# Side-chain chemistry of a minibinder against a T5 Orf172 domain protein

A surface rich in arginine and lysine poses a chemical problem: its charged, flexible side chains are well solvated, and a binder must compensate for the water it displaces. The site considered here combines such residues with a loop that runs into a helix. It belongs to a bacteriophage T5 Orf172 DNA-binding domain-containing protein from Enterobacterales.

Target sequence, possibly a single domain of the protein: MRKKKIDRGGRIYVATDGVKVKVGMSARGKCLGRFTELKKEFGFSVIESFVTERRFDYRLIEKMTHKKLESHWLHNEFFSVPFSDAVNAVIESISDLDSGNFSGSVYQNINRGRYLF

Starting minibinder, 69 residues: QSTGERIIERMKETAPEYAEYVEPEPGLIYAYEDLIELVEEGYIDLPEGYTEEDLEQVKRELEALIANQ

Here is the predicted structure of the unmutated complex.
Amino acid sequence: MRKKKIDRGGRIYVATDGVKVKVGMSARGKCLGRFTELKKEFGFSVIESFVTERRFDYRLIEKMTHKKLESHWLHNEFFSVPFSDAVNAVIESISDLDSGNFSGSVYQNINRGRYLF
Amino acid sequence: QSTGERIIERMKETAPEYAEYVEPEPGLIYAYEDLIELVEEGYIDLPEGYTEEDLEQVKRELEALIANQ
Repeated sequence: MRKKKIDRGGRIYVATDGVKVKVGMSARGKCLGRFTELKKEFGFSVIESFVTERRFDYRLIEKMTHKKLESHWLHNEFFSVPFSDAVNAVIESISDLDSGNFSGSVYQNINRGRYLF
Repeated sequence: QSTGERIIERMKETAPEYAEYVEPEPGLIYAYEDLIELVEEGYIDLPEGYTEEDLEQVKRELEALIANQ
């Protein structure tokens, strides 16, 4: 399902229901459809969200962010942290990636120049 | 039938390569988000006979779909 004719990258989102936070990603739109699925799939009603601009490295950013938050992991991709802390983790992951401050094992999917859009 | 649905159906008929990017799975909210974004960013065109005003109507339909969730 991943191979579309044109790959425009995707977005990272941070969403909260006021109790816990989900950090995820979507290639579709500005994640509004994804938030409706979170309600349907998990009963997770999004009351606040943060959504990045499109990036080709969004899968990598999600992995880096989940790693930063792993000690607070609840289940699936939900975390027991304040919303602002999860947003900061996404911003830090982007900063680490843009400056080259990340491990080689997280790196391998970045070098596909054809993902520019 | 809503404006967004008519646009997507017409697109399937006249420009199936564009329709691939605005698939209604898993639901219209996804398709409408993609349609609006791709048209506004210049990646695809609306089908012949549809205008910028029709796209604004799709945005209103999207808001209504979300409000009904």

All structures and outcomes described here are computed predictions, and none is a measurement of binding. Each round alters the current lead, meaning the best design so far, and is judged against it.

## The third helix and the preceding loop

Round 1 makes the swap E33L in the binder's third helix, and predicted binding is much weaker. E33 rests against target G29 and L32 and hydrogen-bonds to the backbone of K30, L32 and G33, where the target's loop becomes a helix. Leucine's side chain cannot form such bonds, which may explain why the variant has no reliable placement.

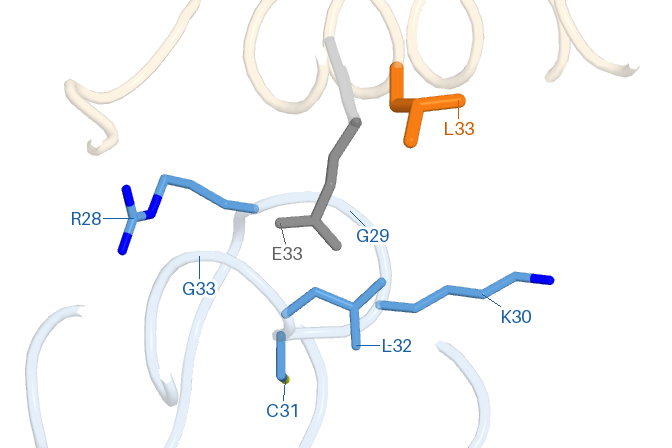
Binder swap E33L, with the old side chain in gray, the new one in orange and target residues R28 to G33 in blue. Each close-up shows one of several predicted models, with close polar atoms joined by dashes; some don't hold up in repeat predictions, and the text doesn't count them.

In round 2, E33Q is predicted to be very harmful, and the binding mode becomes uncertain. Glutamine retains the size of glutamate and can still hydrogen-bond, but it is neutral. The charge therefore seems to matter, plausibly because the exposed backbone NH groups at the start of a helix favor an anion.

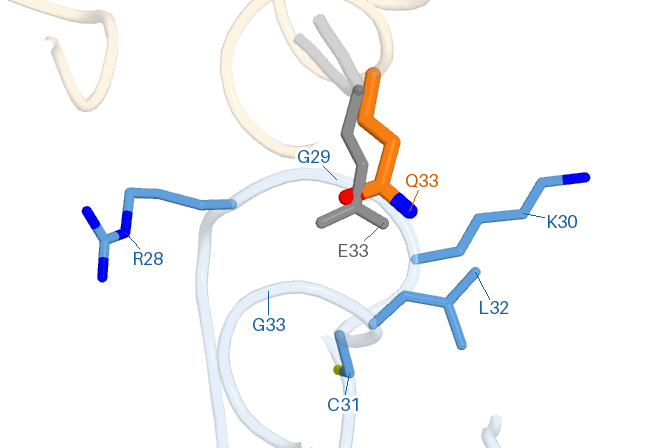
Binder swap E33Q beside target residues R28 to G33.

Round 3 introduces E37L, one turn along the same binder helix, and gives far weaker predicted binding. The original glutamate forms salt bridges with target R8, R11 and R54, whereas the leucine variant is not docked with confidence. A hydrocarbon presumably leaves this arginine cluster without a countercharge.

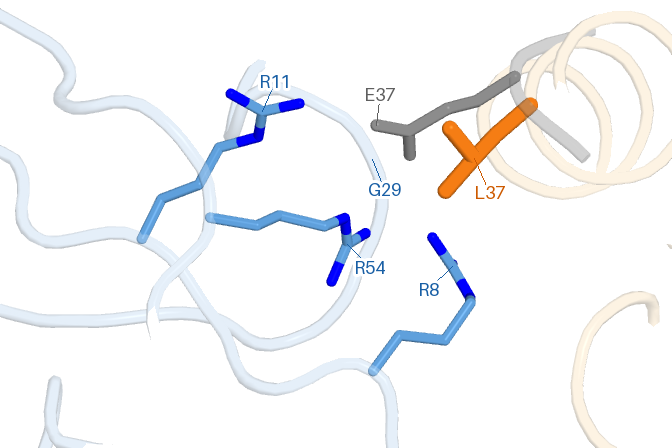
Binder swap E37L, laid onto the earlier design's pose, with target R8, R11, G29 and R54.

With E33K in round 4, predicted binding is again much weaker. No dependable arrangement replaces the glutamate's bonds to the target backbone. Lysine probably suits the spot poorly because it brings a positive charge to backbone donors in an already basic region.

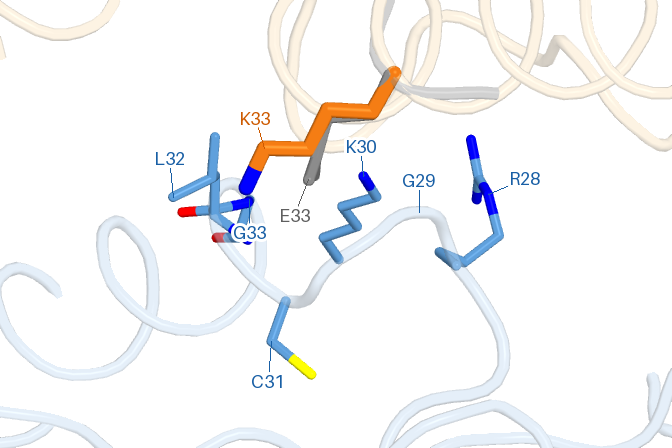
Binder swap E33K, superimposed on the earlier design's pose, with target R28 to G33.

The round 5 swap, I29M in the third helix, is predicted to be harmful. I29 lies against L32, G33 and T36 on the target helix, while the methionine variant's position is unresolved. Both residues are hydrophobic, so the branched, less flexible shape of isoleucine may be what fits.

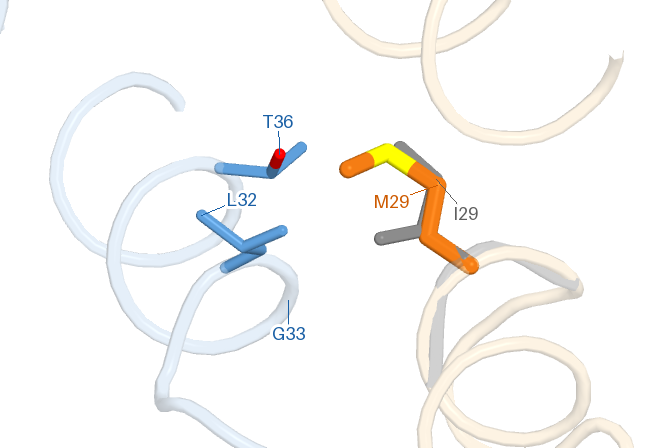
Binder swap I29M with target L32, G33 and T36.

Round 6 tests E37S, and predicted binding is weaker. Serine is polar but lacks the reach and charge to bridge to target R8, R11 and R54, and no convincing complex emerges. The penalty is smaller than for leucine, perhaps because a small hydroxyl group is easier to accommodate among arginines.

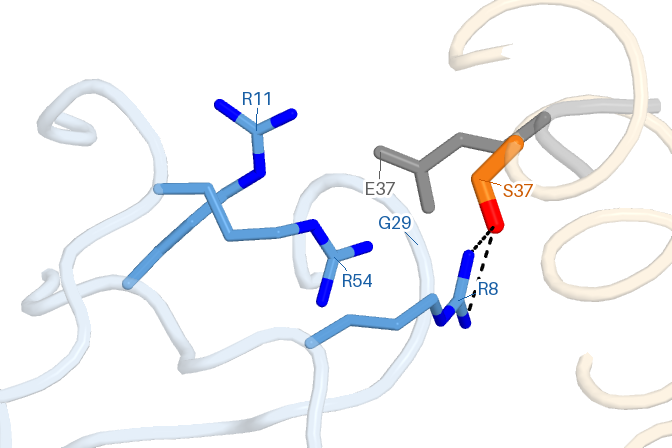
Binder swap E37S with target R8, R11, G29 and R54.

In round 7, E23R, in the loop before the binder's third helix, is predicted to be strongly harmful. E23 makes a backbone hydrogen bond to target R28, and the variant cannot be placed reliably. Arginine could in principle keep a backbone bond, so repulsion from the basic target is a likelier cause.

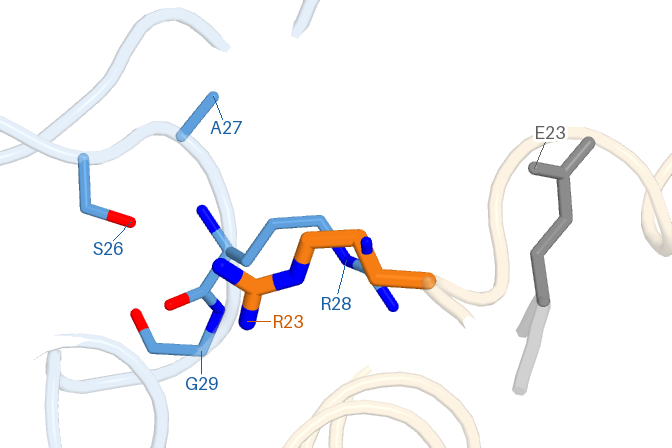
Binder swap E23R, laid onto the earlier design's pose, with target S26 to G29.

Round 8 brings I29G, which makes predicted binding far weaker. Glycine removes the side chain that covers target L32, G33 and T36, leaving the docking in doubt. It may also loosen the binder's helix, and either effect would fit a larger penalty than that of methionine.

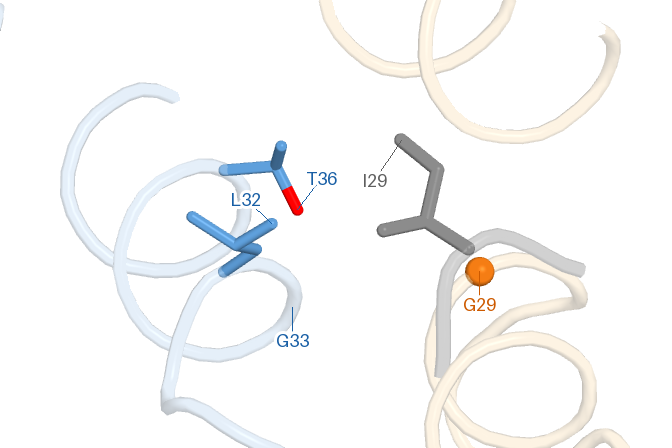
Binder swap I29G beside target L32, G33 and T36.

E33W, in round 9, is predicted to be very harmful. A bulky indole replaces the carboxylate that engages the backbone of target K30, L32 and G33, and no trustworthy pose results. As with leucine, glutamine and lysine, loss of the anion is a plausible cause. The starting design remains the current lead.

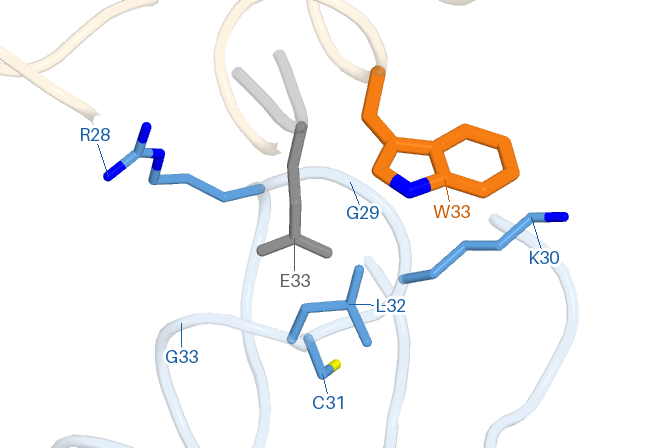
Binder swap E33W with target R28 to G33.

Round 10 tries E23D, and predicted binding is stronger. Aspartate keeps both the negative charge and the backbone hydrogen bond to target R28. Elsewhere, binder E25 loses its backbone bond to R28, and binder Y30 loses its bond to the backbone of target G33. These contacts do not explain the gain. E23D is carried forward.

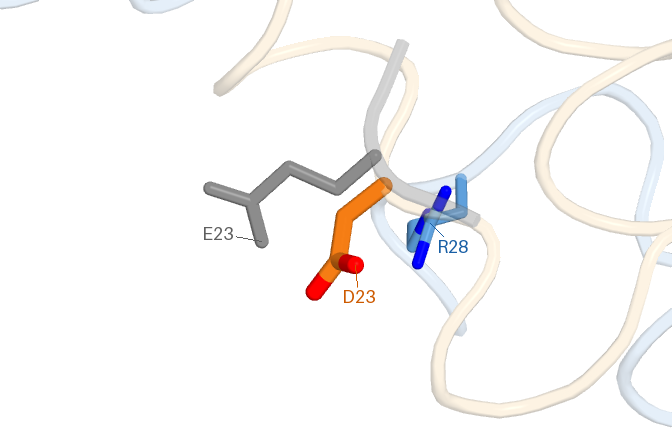
Binder swap E23D next to target R28.

In round 11, E33D is predicted to be helpful and joins the current lead. Before the swap, E33 bonds to the target backbone at K30, C31, L32 and G33. Aspartate gives up the G33 bond, keeps the others, and lies against K30 as well as G29 and L32.

The surroundings also adjust. Binder Y30 regains its bond to target G33, binder E37 meets target G29, and binder E41 forms a salt bridge with target R11. Packing is lost between binder I29, Y30 and Y43 and target G33, R34 and I6, respectively. A shorter acid may seat the helix better while preserving the charge.

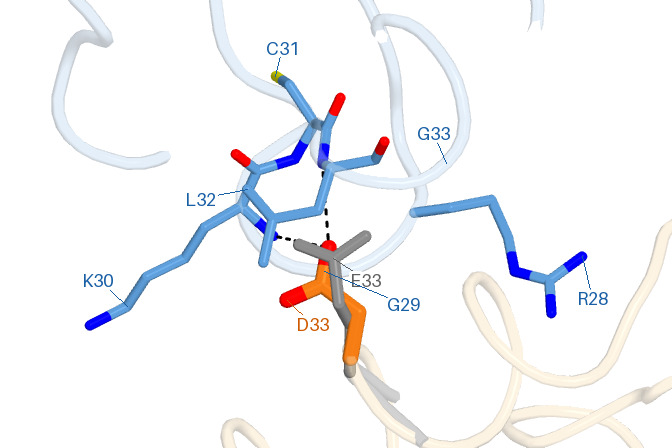
Binder swap E33D with target R28 to G33.

Round 12 places D34S in the third helix, and predicted binding is much weaker. D34 lies along target R28, forms a salt bridge with it and hydrogen-bonds to the backbone of G29, whereas serine only grazes these residues. Binder E37 picks up a bond to the G29 backbone, but binder Y30 loses its bond to target G33 and binder I66 leaves target L32. The missing charge pair probably contributes to the decline.

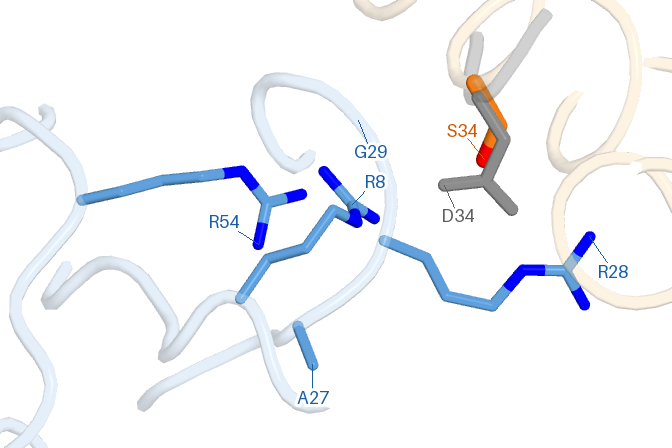
Binder swap D34S with target R8, A27, R28, G29 and R54.

## The aromatic contacts and their surroundings

Round 13 combines A15Q and Y30F, and together they are predicted to be helpful. Binder position 15, in a loop, has no persistent target contact before or after. At position 30, phenylalanine gives up tyrosine's hydrogen bonds to target E37 and to the backbone of G33 and R34. Its ring still sits against target R28, G33 and E37, and now against R34 too.

Binder Y18 and Y43 gain packing against target I6, as does binder I29 against target G33. Binder Y21 parts from target K5, and the bridge from binder E41 to target R11 disappears. Better nonpolar packing may outweigh the lost polar bonds, but neither swap is tested alone, so neither can take the credit. Both are carried forward.

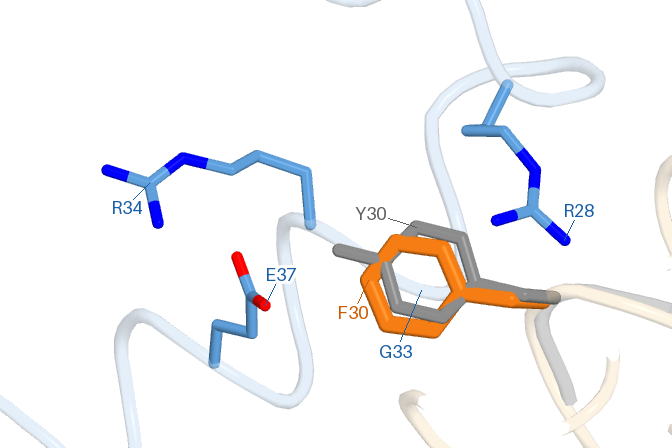
Binder swap Y30F with target R28, G33, R34 and E37.

With D33T in round 14, predicted binding is far weaker. Aspartate's bonds to the backbone of target K30, C31 and L32 give way to an ill-defined complex. Threonine is also short and polar, so the result again suggests a need for negative charge.

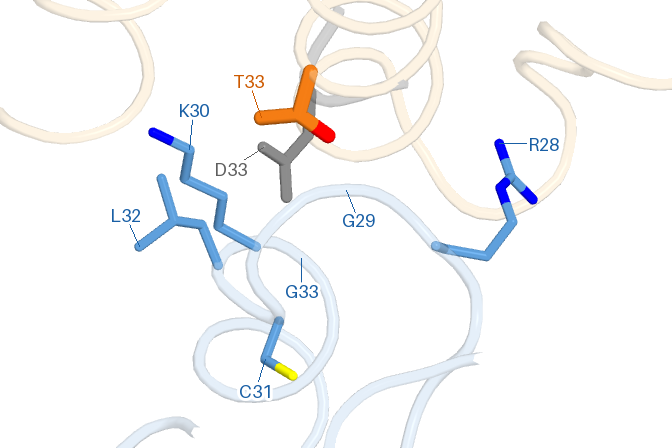
Binder swap D33T beside target R28 to G33.

Round 15 makes the third-helix swap L38Q, which is predicted to be harmless but brings no clear gain. Leucine leans on target R8, and glutamine hydrogen-bonds to it instead. Binder E37 gains contact with target K30, and binder E41 pairs with target R11 while approaching the like-charged E53. Packing is lost from binder Y18 to target I6 and from binder I29 to target L32 and G33. The changes appear to cancel, and the current lead keeps leucine.

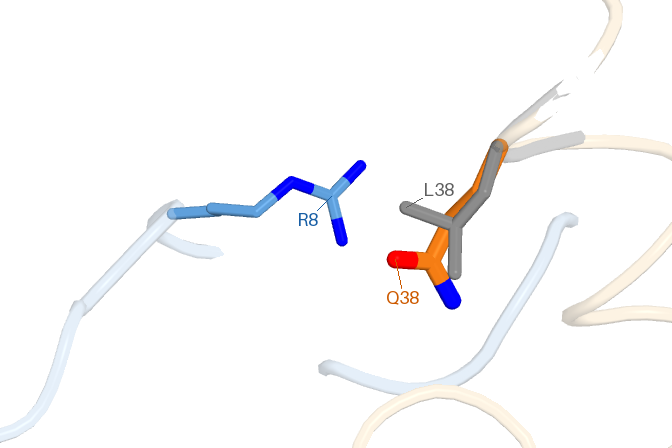
Binder swap L38Q near target R8, with the old binder laid onto the new pose.

In round 16, Y21M in the binder's second helix is predicted to be very harmful. Tyrosine presses against target I6 and hydrogen-bonds to its backbone, while methionine makes only marginal contact with I6 and R8. Binder Y18, D23 and I29 also lose their contacts with target I6, R28 and L32, respectively. New contacts from binder E20, D33 and E37 to target I6, G33 and K30 evidently do not compensate. The tyrosine may anchor this edge, although the swap does not separate the roles of its ring and hydroxyl.

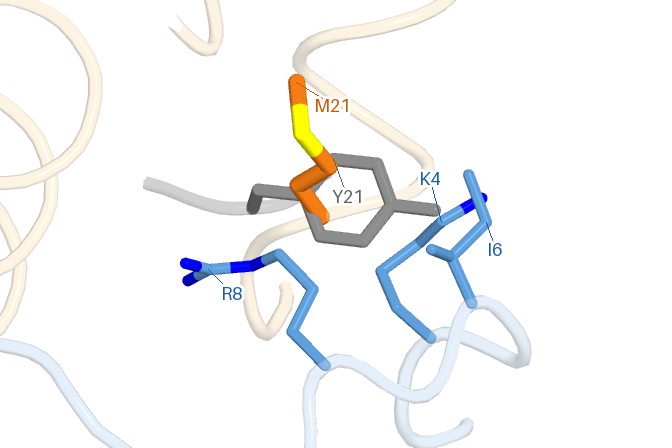
Binder swap Y21M with target K4, I6 and R8, the old binder being laid onto the new pose.

## The whole interface

The best design carries A15Q, E23D, Y30F and E33D. Its predicted binding is much stronger than that of the starting design, and its interface is modelled with confidence.

Final sequence: QSTGERIIERMKETQPEYAEYVDPEPGLIFAYDDLIELVEEGYIDLPEGYTEEDLEQVKRELEALIANQ

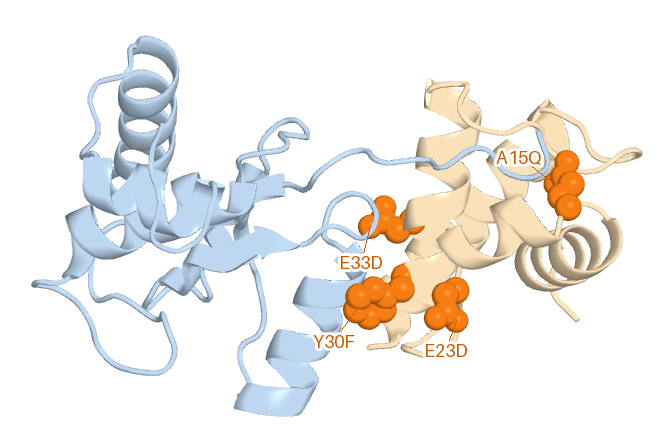
The final complex, with the target in pale blue, the binder in pale orange and side chains that differ from the start as orange spheres.

The predictions favor an acidic face on the binder's third helix. Position 33 calls for a carboxylate at the start of the target helix, with aspartate preferred to glutamate. Binder D34 pairs with target R28, and binder E37 with target R8, R11 and R54. In the preceding loop, position 23 also does best with aspartate.

Around these charges, the predictions favor well-fitted packing: branched I29 against the target helix, and Y21 against target I6. An aromatic ring at binder position 30 covers target R28 and the nearby helix, and its hydroxyl appears dispensable, at least alongside A15Q. Position 38 accepts leucine or glutamine. The changes predicted to weaken binding, and so to be avoided, are loss of the acid at binder position 33, 34 or 37, positive charge at 23 or 33, methionine or glycine at 29, and methionine at 21.